Side-chain edits in a nanobody modelled against DndE

The site on DndE, a bacterial DNA sulfur modification protein, posed a mixed chemical problem. Its largely helical surface was rich in leucine, methionine and phenylalanine, with charged and polar groups alongside, so a binder had to cover nonpolar side chains without leaving polar ones stranded. All structures and effects on binding described here were computed, not measured.

Target sequence: MRLRATPQSRRATSGSKWSSLMLPKRLRISKGATDNLKMLKGRTGLTPNLICRMALLLSLEDGPKGGLRNVEDLGSEFNSPTLFGEFAFLFESLIRQVHGELDTRQCAAVIVSHIDDGLERLRKSRSLSDLVQHSGLLSSVE

Starting nanobody: QVQLVESGGGLVQPGRSLRLSCAASGYSFGRFAMAWYRQAPGKQRELVASITGGGITAYADSVKGRFTISRDNGKNTVYLQMNSLKPEDTAVYYCNVLLLGYWGQGTQVTVSS

Predicted complex (target, then binder):
Amino acid sequence: MRLRATPQSRRATSGSKWSSLMLPKRLRISKGATDNLKMLKGRTGLTPNLICRMALLLSLEDGPKGGLRNVEDLGSEFNSPTLFGEFAFLFESLIRQVHGELDTRQCAAVIVSHIDDGLERLRKSRSLSDLVQHSGLLSSVE
Amino acid sequence: QVQLVESGGGLVQPGRSLRLSCAASGYSFGRFAMAWYRQAPGKQRELVASITGGGITAYADSVKGRFTISRDNGKNTVYLQMNSLKPEDTAVYYCNVLLLGYWGQGTQVTVSS
């Protein structure tokens, strides 16, 4: 059955507890995504977790297509509480809106695919680097 | 230097509407997600609504159906349309570049008869 966006949602409570029913506890991104992530970290100085969160958001905004790639999982591994931090409930809500209700294995697959897609988009764009330069998020080098 | 300025708050009666704006200066947000948070007296700040660069929205259950977040990237502005306001919506409302920890100064919304 093809995934589709549904109006069904259950907002997780705010706070820092990990209580996701859908998000995987761990996930491993592709080798290609790992390479893109390293380049973006070098270019921006942002942490891998932050870059992955931004990549995931960017890819999700274009709908489900970025989550349907057949990607290998031979790269870096993430602990999901660390990867998502306080935003786990937000990402679960967005994934459910774009893909509908998923089990944990399906959710892991779409997350890895979206991160791969989003990192590729961020690598080809200067928008993240421009924001960092103008925002003061990082110490600048004089 | 990026600055976020919230406006549109005020004192209104229950059932009324308000529209909040969050204008950015110094940088175009482009494709970054934006959010509205609120903090009621004695409570922790909570996420109210978010919107991606492409317009995908998410809402807290307490405001779903009553609040609408939108954005105009050409104006570097994010809006929160708040309909059917209740006393429990009383809070300082903040906009934020989601994930990046940039906050505005906030705008007070008070819903009281």

Residues were numbered sequentially along each chain, not by an antibody scheme. Each variant was made from, and compared with, the best design so far, called the reference. Initially, the nanobody's CDR1 and CDR3 loops covered nonpolar target residues such as Met54 and Leu131, while its CDR2 backbone hydrogen-bonded to target Glu61 and Gln97.

The first variant, Y27W/G54W, was predicted to bind far worse. Binder Tyr27 in CDR1 had rested against target Leu131 and His134, and Gly54 in CDR2 had made a backbone hydrogen bond to Glu61. With two bulky indoles added, the nanobody could not be placed reliably, and neither edit could be singled out.

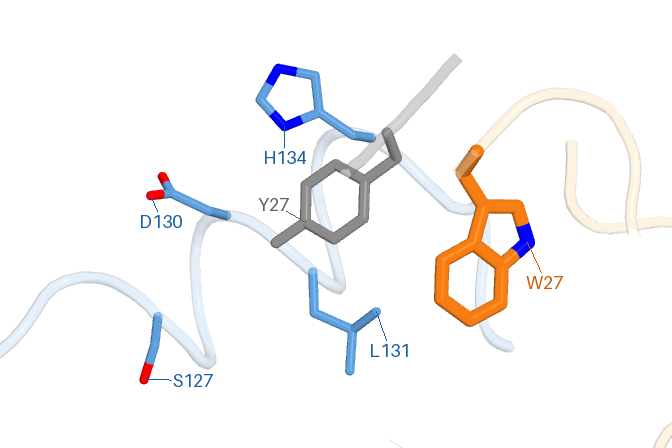
Y27W near target Ser127, Asp130, Leu131 and His134, with the old side chain gray, the new one orange and target residues blue. Throughout, dashed lines are the polar contacts of just the one model drawn; the text counts only contacts that most of the models share.

L100F, in CDR3, improved predicted binding. The binder moved somewhat, but Phe100 met the same target residues as the leucine had: Leu50, Met54, Leu131 and Leu137. The larger, flat ring probably filled this hydrophobic hollow more completely. The variant became the reference.

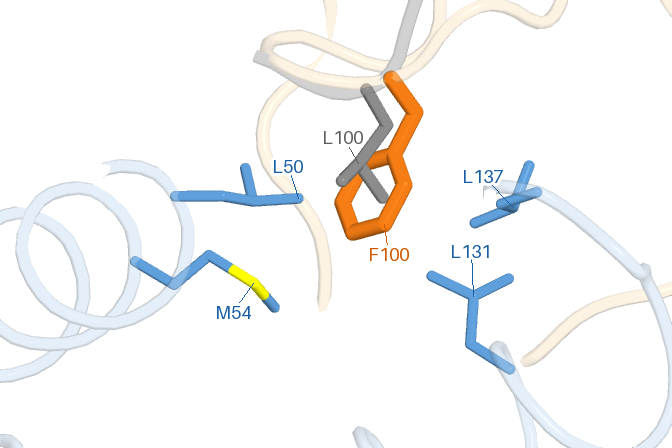
L100F among target Leu50, Met54, Leu131 and Leu137.

With G54N/L99I, predicted binding fell sharply. Binder Gly54 had bonded to target Glu61, and Leu99 in CDR3 had nestled among Leu50, Arg53, Met54, Leu57 and Phe87. No dependable arrangement emerged for the variant, leaving the responsible edit unclear.

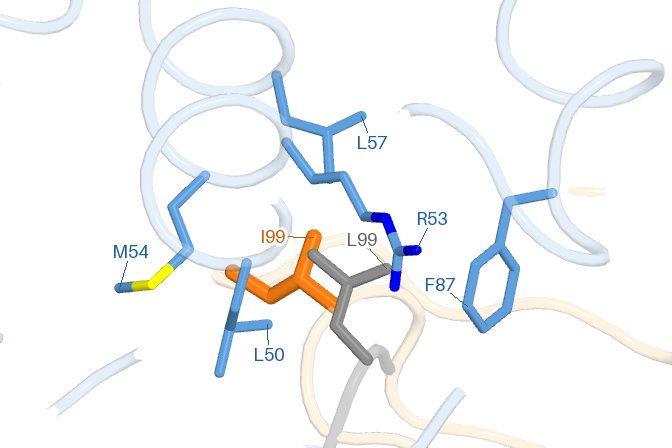
L99I beside target Leu50, Arg53, Met54, Leu57 and Phe87.

Y59N left predicted binding about the same. Both tyrosine and asparagine at this CDR2 position only grazed target Phe89, so the ring apparently contributed little. Although the binder repositioned, the reference was retained.

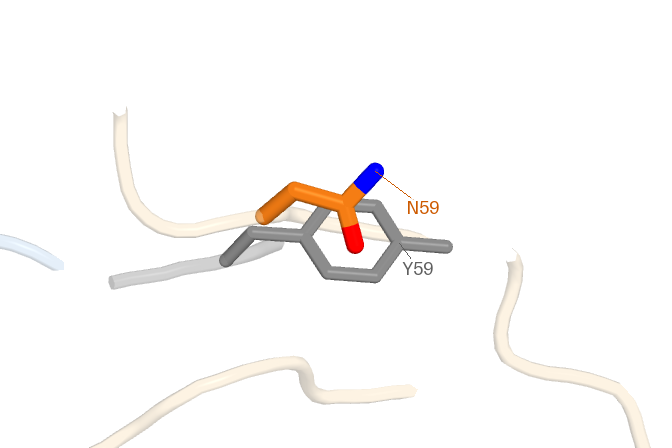
Y59N, with no target residue near enough to be drawn.

A33I/I56Y was predicted to bind much worse. Binder Ala33 in CDR1 had scarcely reached target Leu57, while Ile56 in CDR2 lay against Glu61. Enlarging both may have crowded the interface, but the modelled complex was too uncertain to show how.

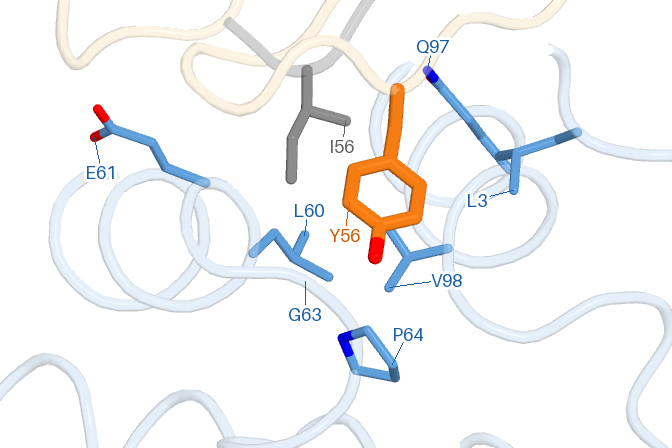
I56Y near target Leu60, Glu61, Pro64 and Gln97.

For Y102N, the prediction was far worse binding. Binder Tyr102, at the end of CDR3, had leaned on target Ser135 and Leu137 and hydrogen-bonded to the backbone of Gly136 and Leu137. Asparagine merely brushed Ser139 in a displaced complex. It could form hydrogen bonds in principle, but presumably lacked the reach and nonpolar surface of tyrosine.

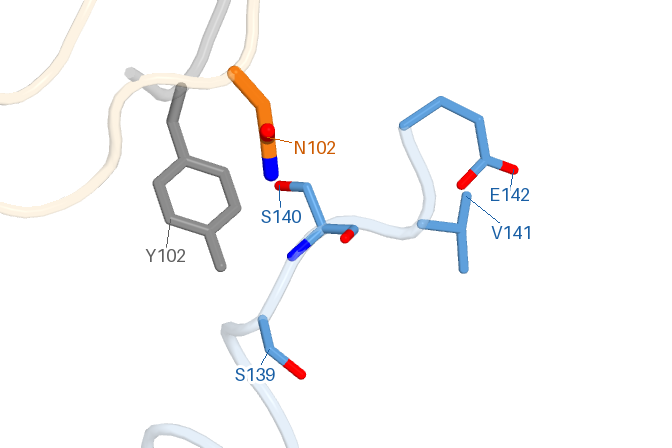
Y102N near target Ser139, Ser140, Val141 and Glu142, with the old binder superimposed on the new pose.

G53S/G54K was predicted to bind better. Both CDR2 positions kept their backbone hydrogen bonds to target Glu61, and Ser53 added another. Lys54 lay along Glu61 and Asp62 and formed a salt bridge with the latter, while binder Thr52 also gained a hydrogen bond to Glu61. A hydroxyl and a positive charge plausibly complemented this acidic patch, though their separate contributions were unknown. Both edits entered the reference.

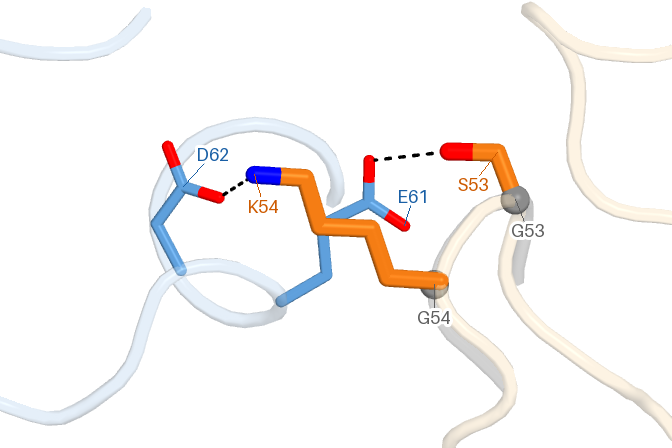
G53S and G54K beside target Glu61 and Asp62.

R31Y/S53H weakened predicted binding. In CDR1, Tyr31 retained little of the arginine's contact with target Ser127. Binder His53 still hydrogen-bonded to Glu61, but the backbone bond made by serine disappeared as the nanobody shifted. Either loss could have mattered.

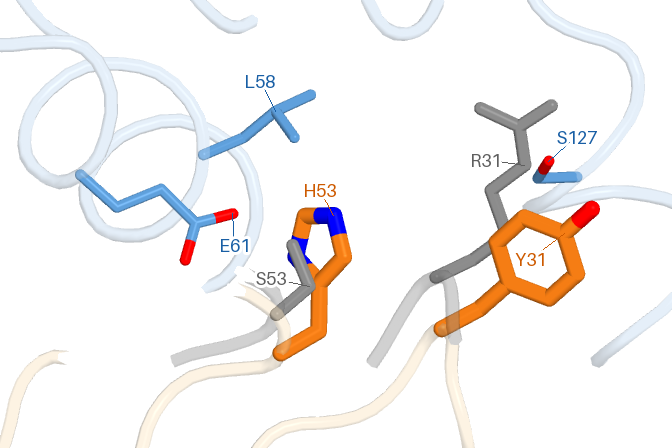
R31Y and S53H with target Leu58, Glu61 and Ser127.

L99Y/F100W gave a large drop in predicted binding. Binder Tyr99 kept the leucine's neighbours, but Trp100 left target Leu50, Met54 and Leu131 for His134, Leu137 and Leu138. Binder Phe32 also lost Met54 and Leu131, and Arg31 approached the like charge of target Arg126. Together, the enlarged side chains appeared to exceed the room in the hydrophobic centre.

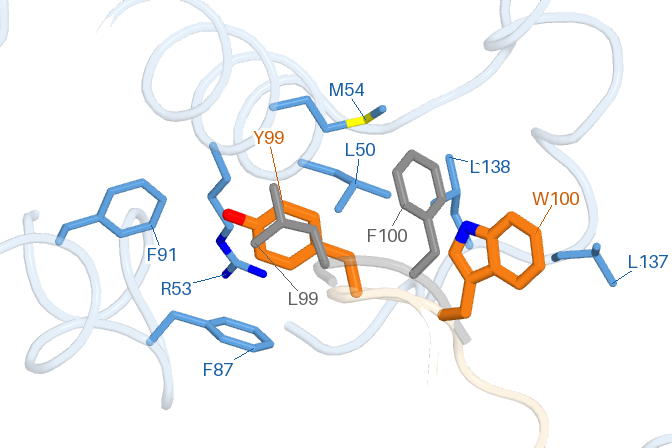
L99Y and F100W with target Leu50, Arg53, Met54, Phe87, Phe91, Leu137 and Leu138.

F32L/K54R was expected to bind far worse. In CDR1, Phe32 had spanned target Met54, Ser127 and Leu131, whereas leucine reached only Leu131 in the rearranged complex. Binder Arg54 preserved the backbone bond to Glu61 and the salt bridge to Asp62. The missing aromatic ring was therefore the likelier cause, although it was not tested alone.

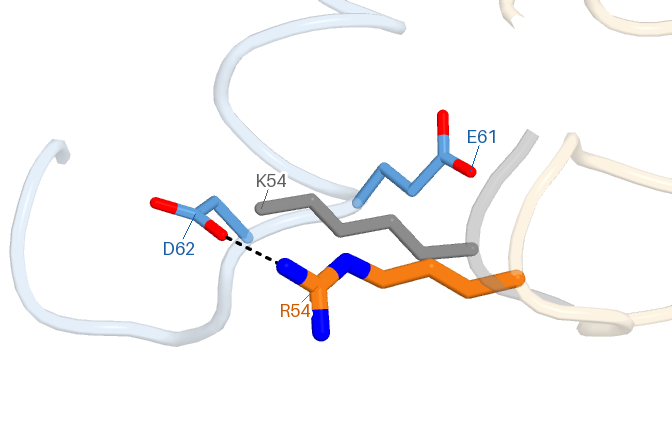
K54R beside target Glu61 and Asp62.

The variant A58V/G101D was predicted to bind better. Binder Ala58 in CDR2 had fallen just short of the target, whereas valine settled against Leu90, Ser93 and Leu94. Position 101 in CDR3 remained peripheral, trading a faint contact with target Val141 for one with Leu137. Added nonpolar contact from valine was the more evident explanation, but the edits were not separated, and both were carried forward.

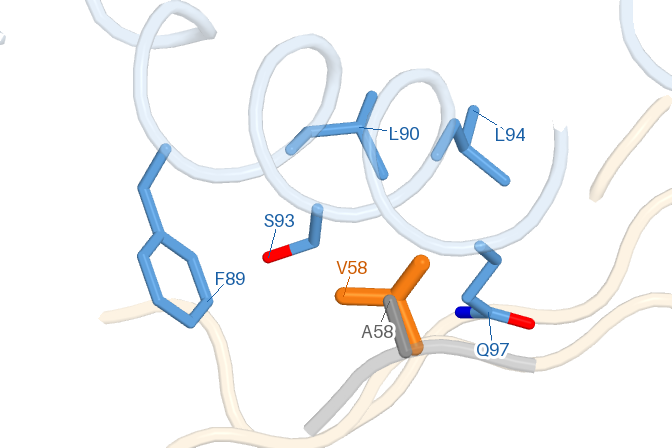
A58V with target Phe89, Leu90, Ser93, Leu94 and Gln97.

Y59F/Y102R made predicted binding much worse. Binder position 59 stayed marginal, but Arg102 gave up the tyrosine's hydrogen bond to target Ser135 and its contacts with Ser135 and Leu137, meeting Val141 instead. The binder moved, and Phe100 lost Met54 and Leu131. A new salt bridge from binder Asp101 to target Arg53 did not compensate. As with asparagine, removing Tyr102 seemed to unseat CDR3.

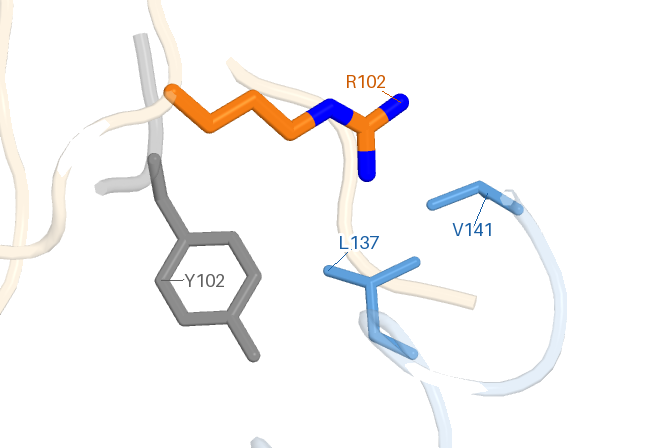
Y102R near target Leu137 and Val141, with the old binder overlaid on the new pose.

L99I, now on its own, was predicted to bind far worse. Leucine had touched target Arg53, Met54, Leu57, Phe87 and Phe91, while isoleucine kept only Met54. The disturbance extended to CDR2, where Thr52 and Ile56 lost interactions with Glu61. Because the two side chains were isomers, shape was the probable cause, with branching next to the backbone fitting poorly. This edit might also have sufficed to explain G54N/L99I.

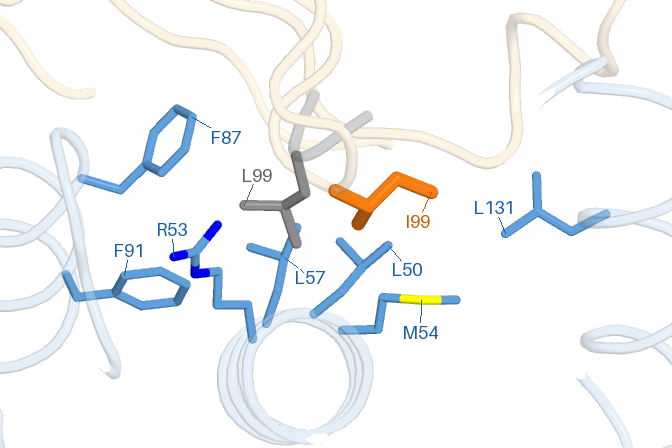
L99I among target Arg53, Met54, Leu57, Phe87 and Phe91.

Predicted binding declined with A33Y. The tyrosine reached target Leu57 and Leu90, where alanine had made almost no contact, but the nanobody was displaced. Binder Leu98 lost Leu90, Leu99 lost Met54 and Phe100 lost Leu131. The ring apparently gained its contacts at the expense of the CDR3 fit.

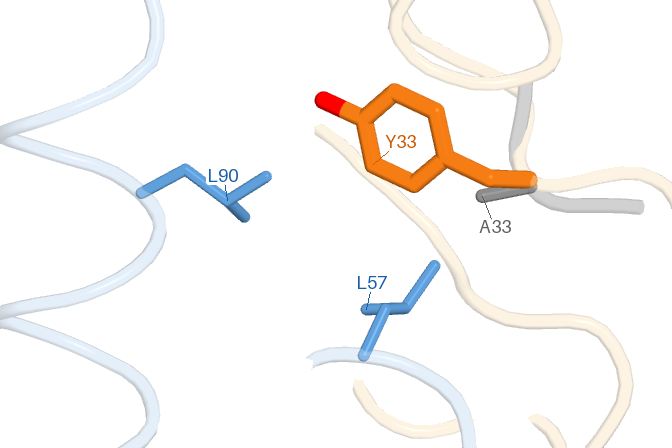
A33Y beside target Leu57 and Leu90.

G26T/A33V was predicted to bind much worse. In CDR1, Thr26 lost the glycine's slight contact with target His134, while Val33 pressed against Leu57. As the complex rearranged, binder Tyr27 left Leu131, and Thr52 and Ser53 each lost a hydrogen bond to Glu61, despite a new salt bridge from binder Arg31 to target Asp130. The result was consistent with limited room at position 33, although losing the flexible Gly26 could also have contributed.

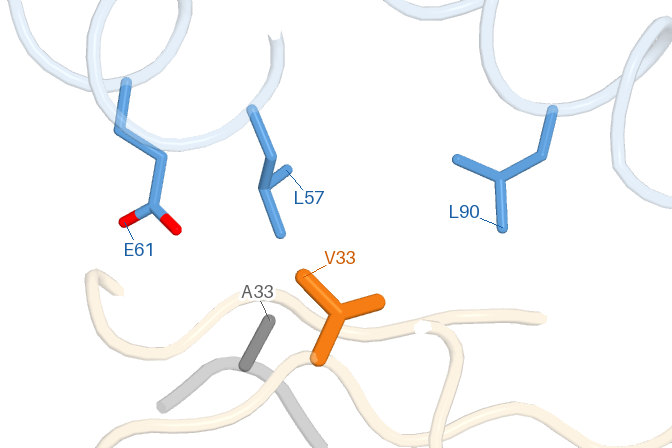
A33V with target Leu57, Glu61 and Leu90.

The best design overall carried G53S/G54K/A58V/L100F/G101D. It was predicted to bind far better than the starting nanobody, with a confidently modelled interface.

Final nanobody: QVQLVESGGGLVQPGRSLRLSCAASGYSFGRFAMAWYRQAPGKQRELVASITSKGITVYADSVKGRFTISRDNGKNTVYLQMNSLKPEDTAVYYCNVLLFDYWGQGTQVTVSS

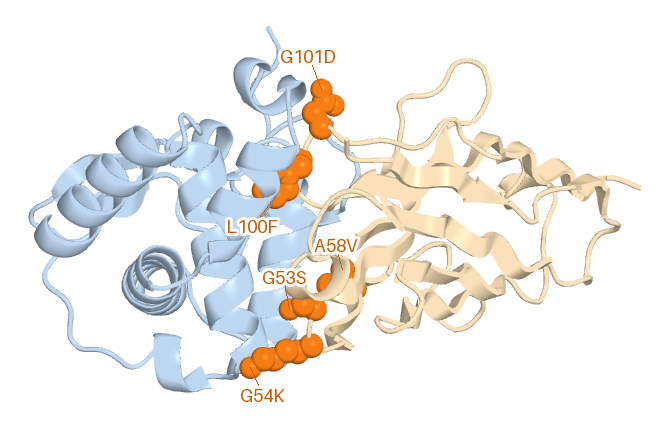
The final complex, with the target pale blue, the binder pale orange and side chains differing from the start shown as orange spheres.

The predictions favored a closely fitted hydrophobic centre on the binder: leucine at 99 against target Met54, Leu57 and Phe87, phenylalanine at 100 against Leu50, Met54 and Leu131, and probably phenylalanine at 32. Tyrosine at 102 supplied both a ring and a hydrogen bond beside target Ser135 and Leu137. In CDR2, they favored serine at 53 together with lysine at 54 facing target Glu61 and Asp62, and valine at 58, tested only with Asp101, against Leu90 and Leu94. Binder position 59 tolerated a smaller polar residue. The predictions argued against isoleucine at 99, enlarging 99 and 100 together, replacing Tyr102 with asparagine or arginine, and adding bulk at 33, where new contacts came with the loss of established ones.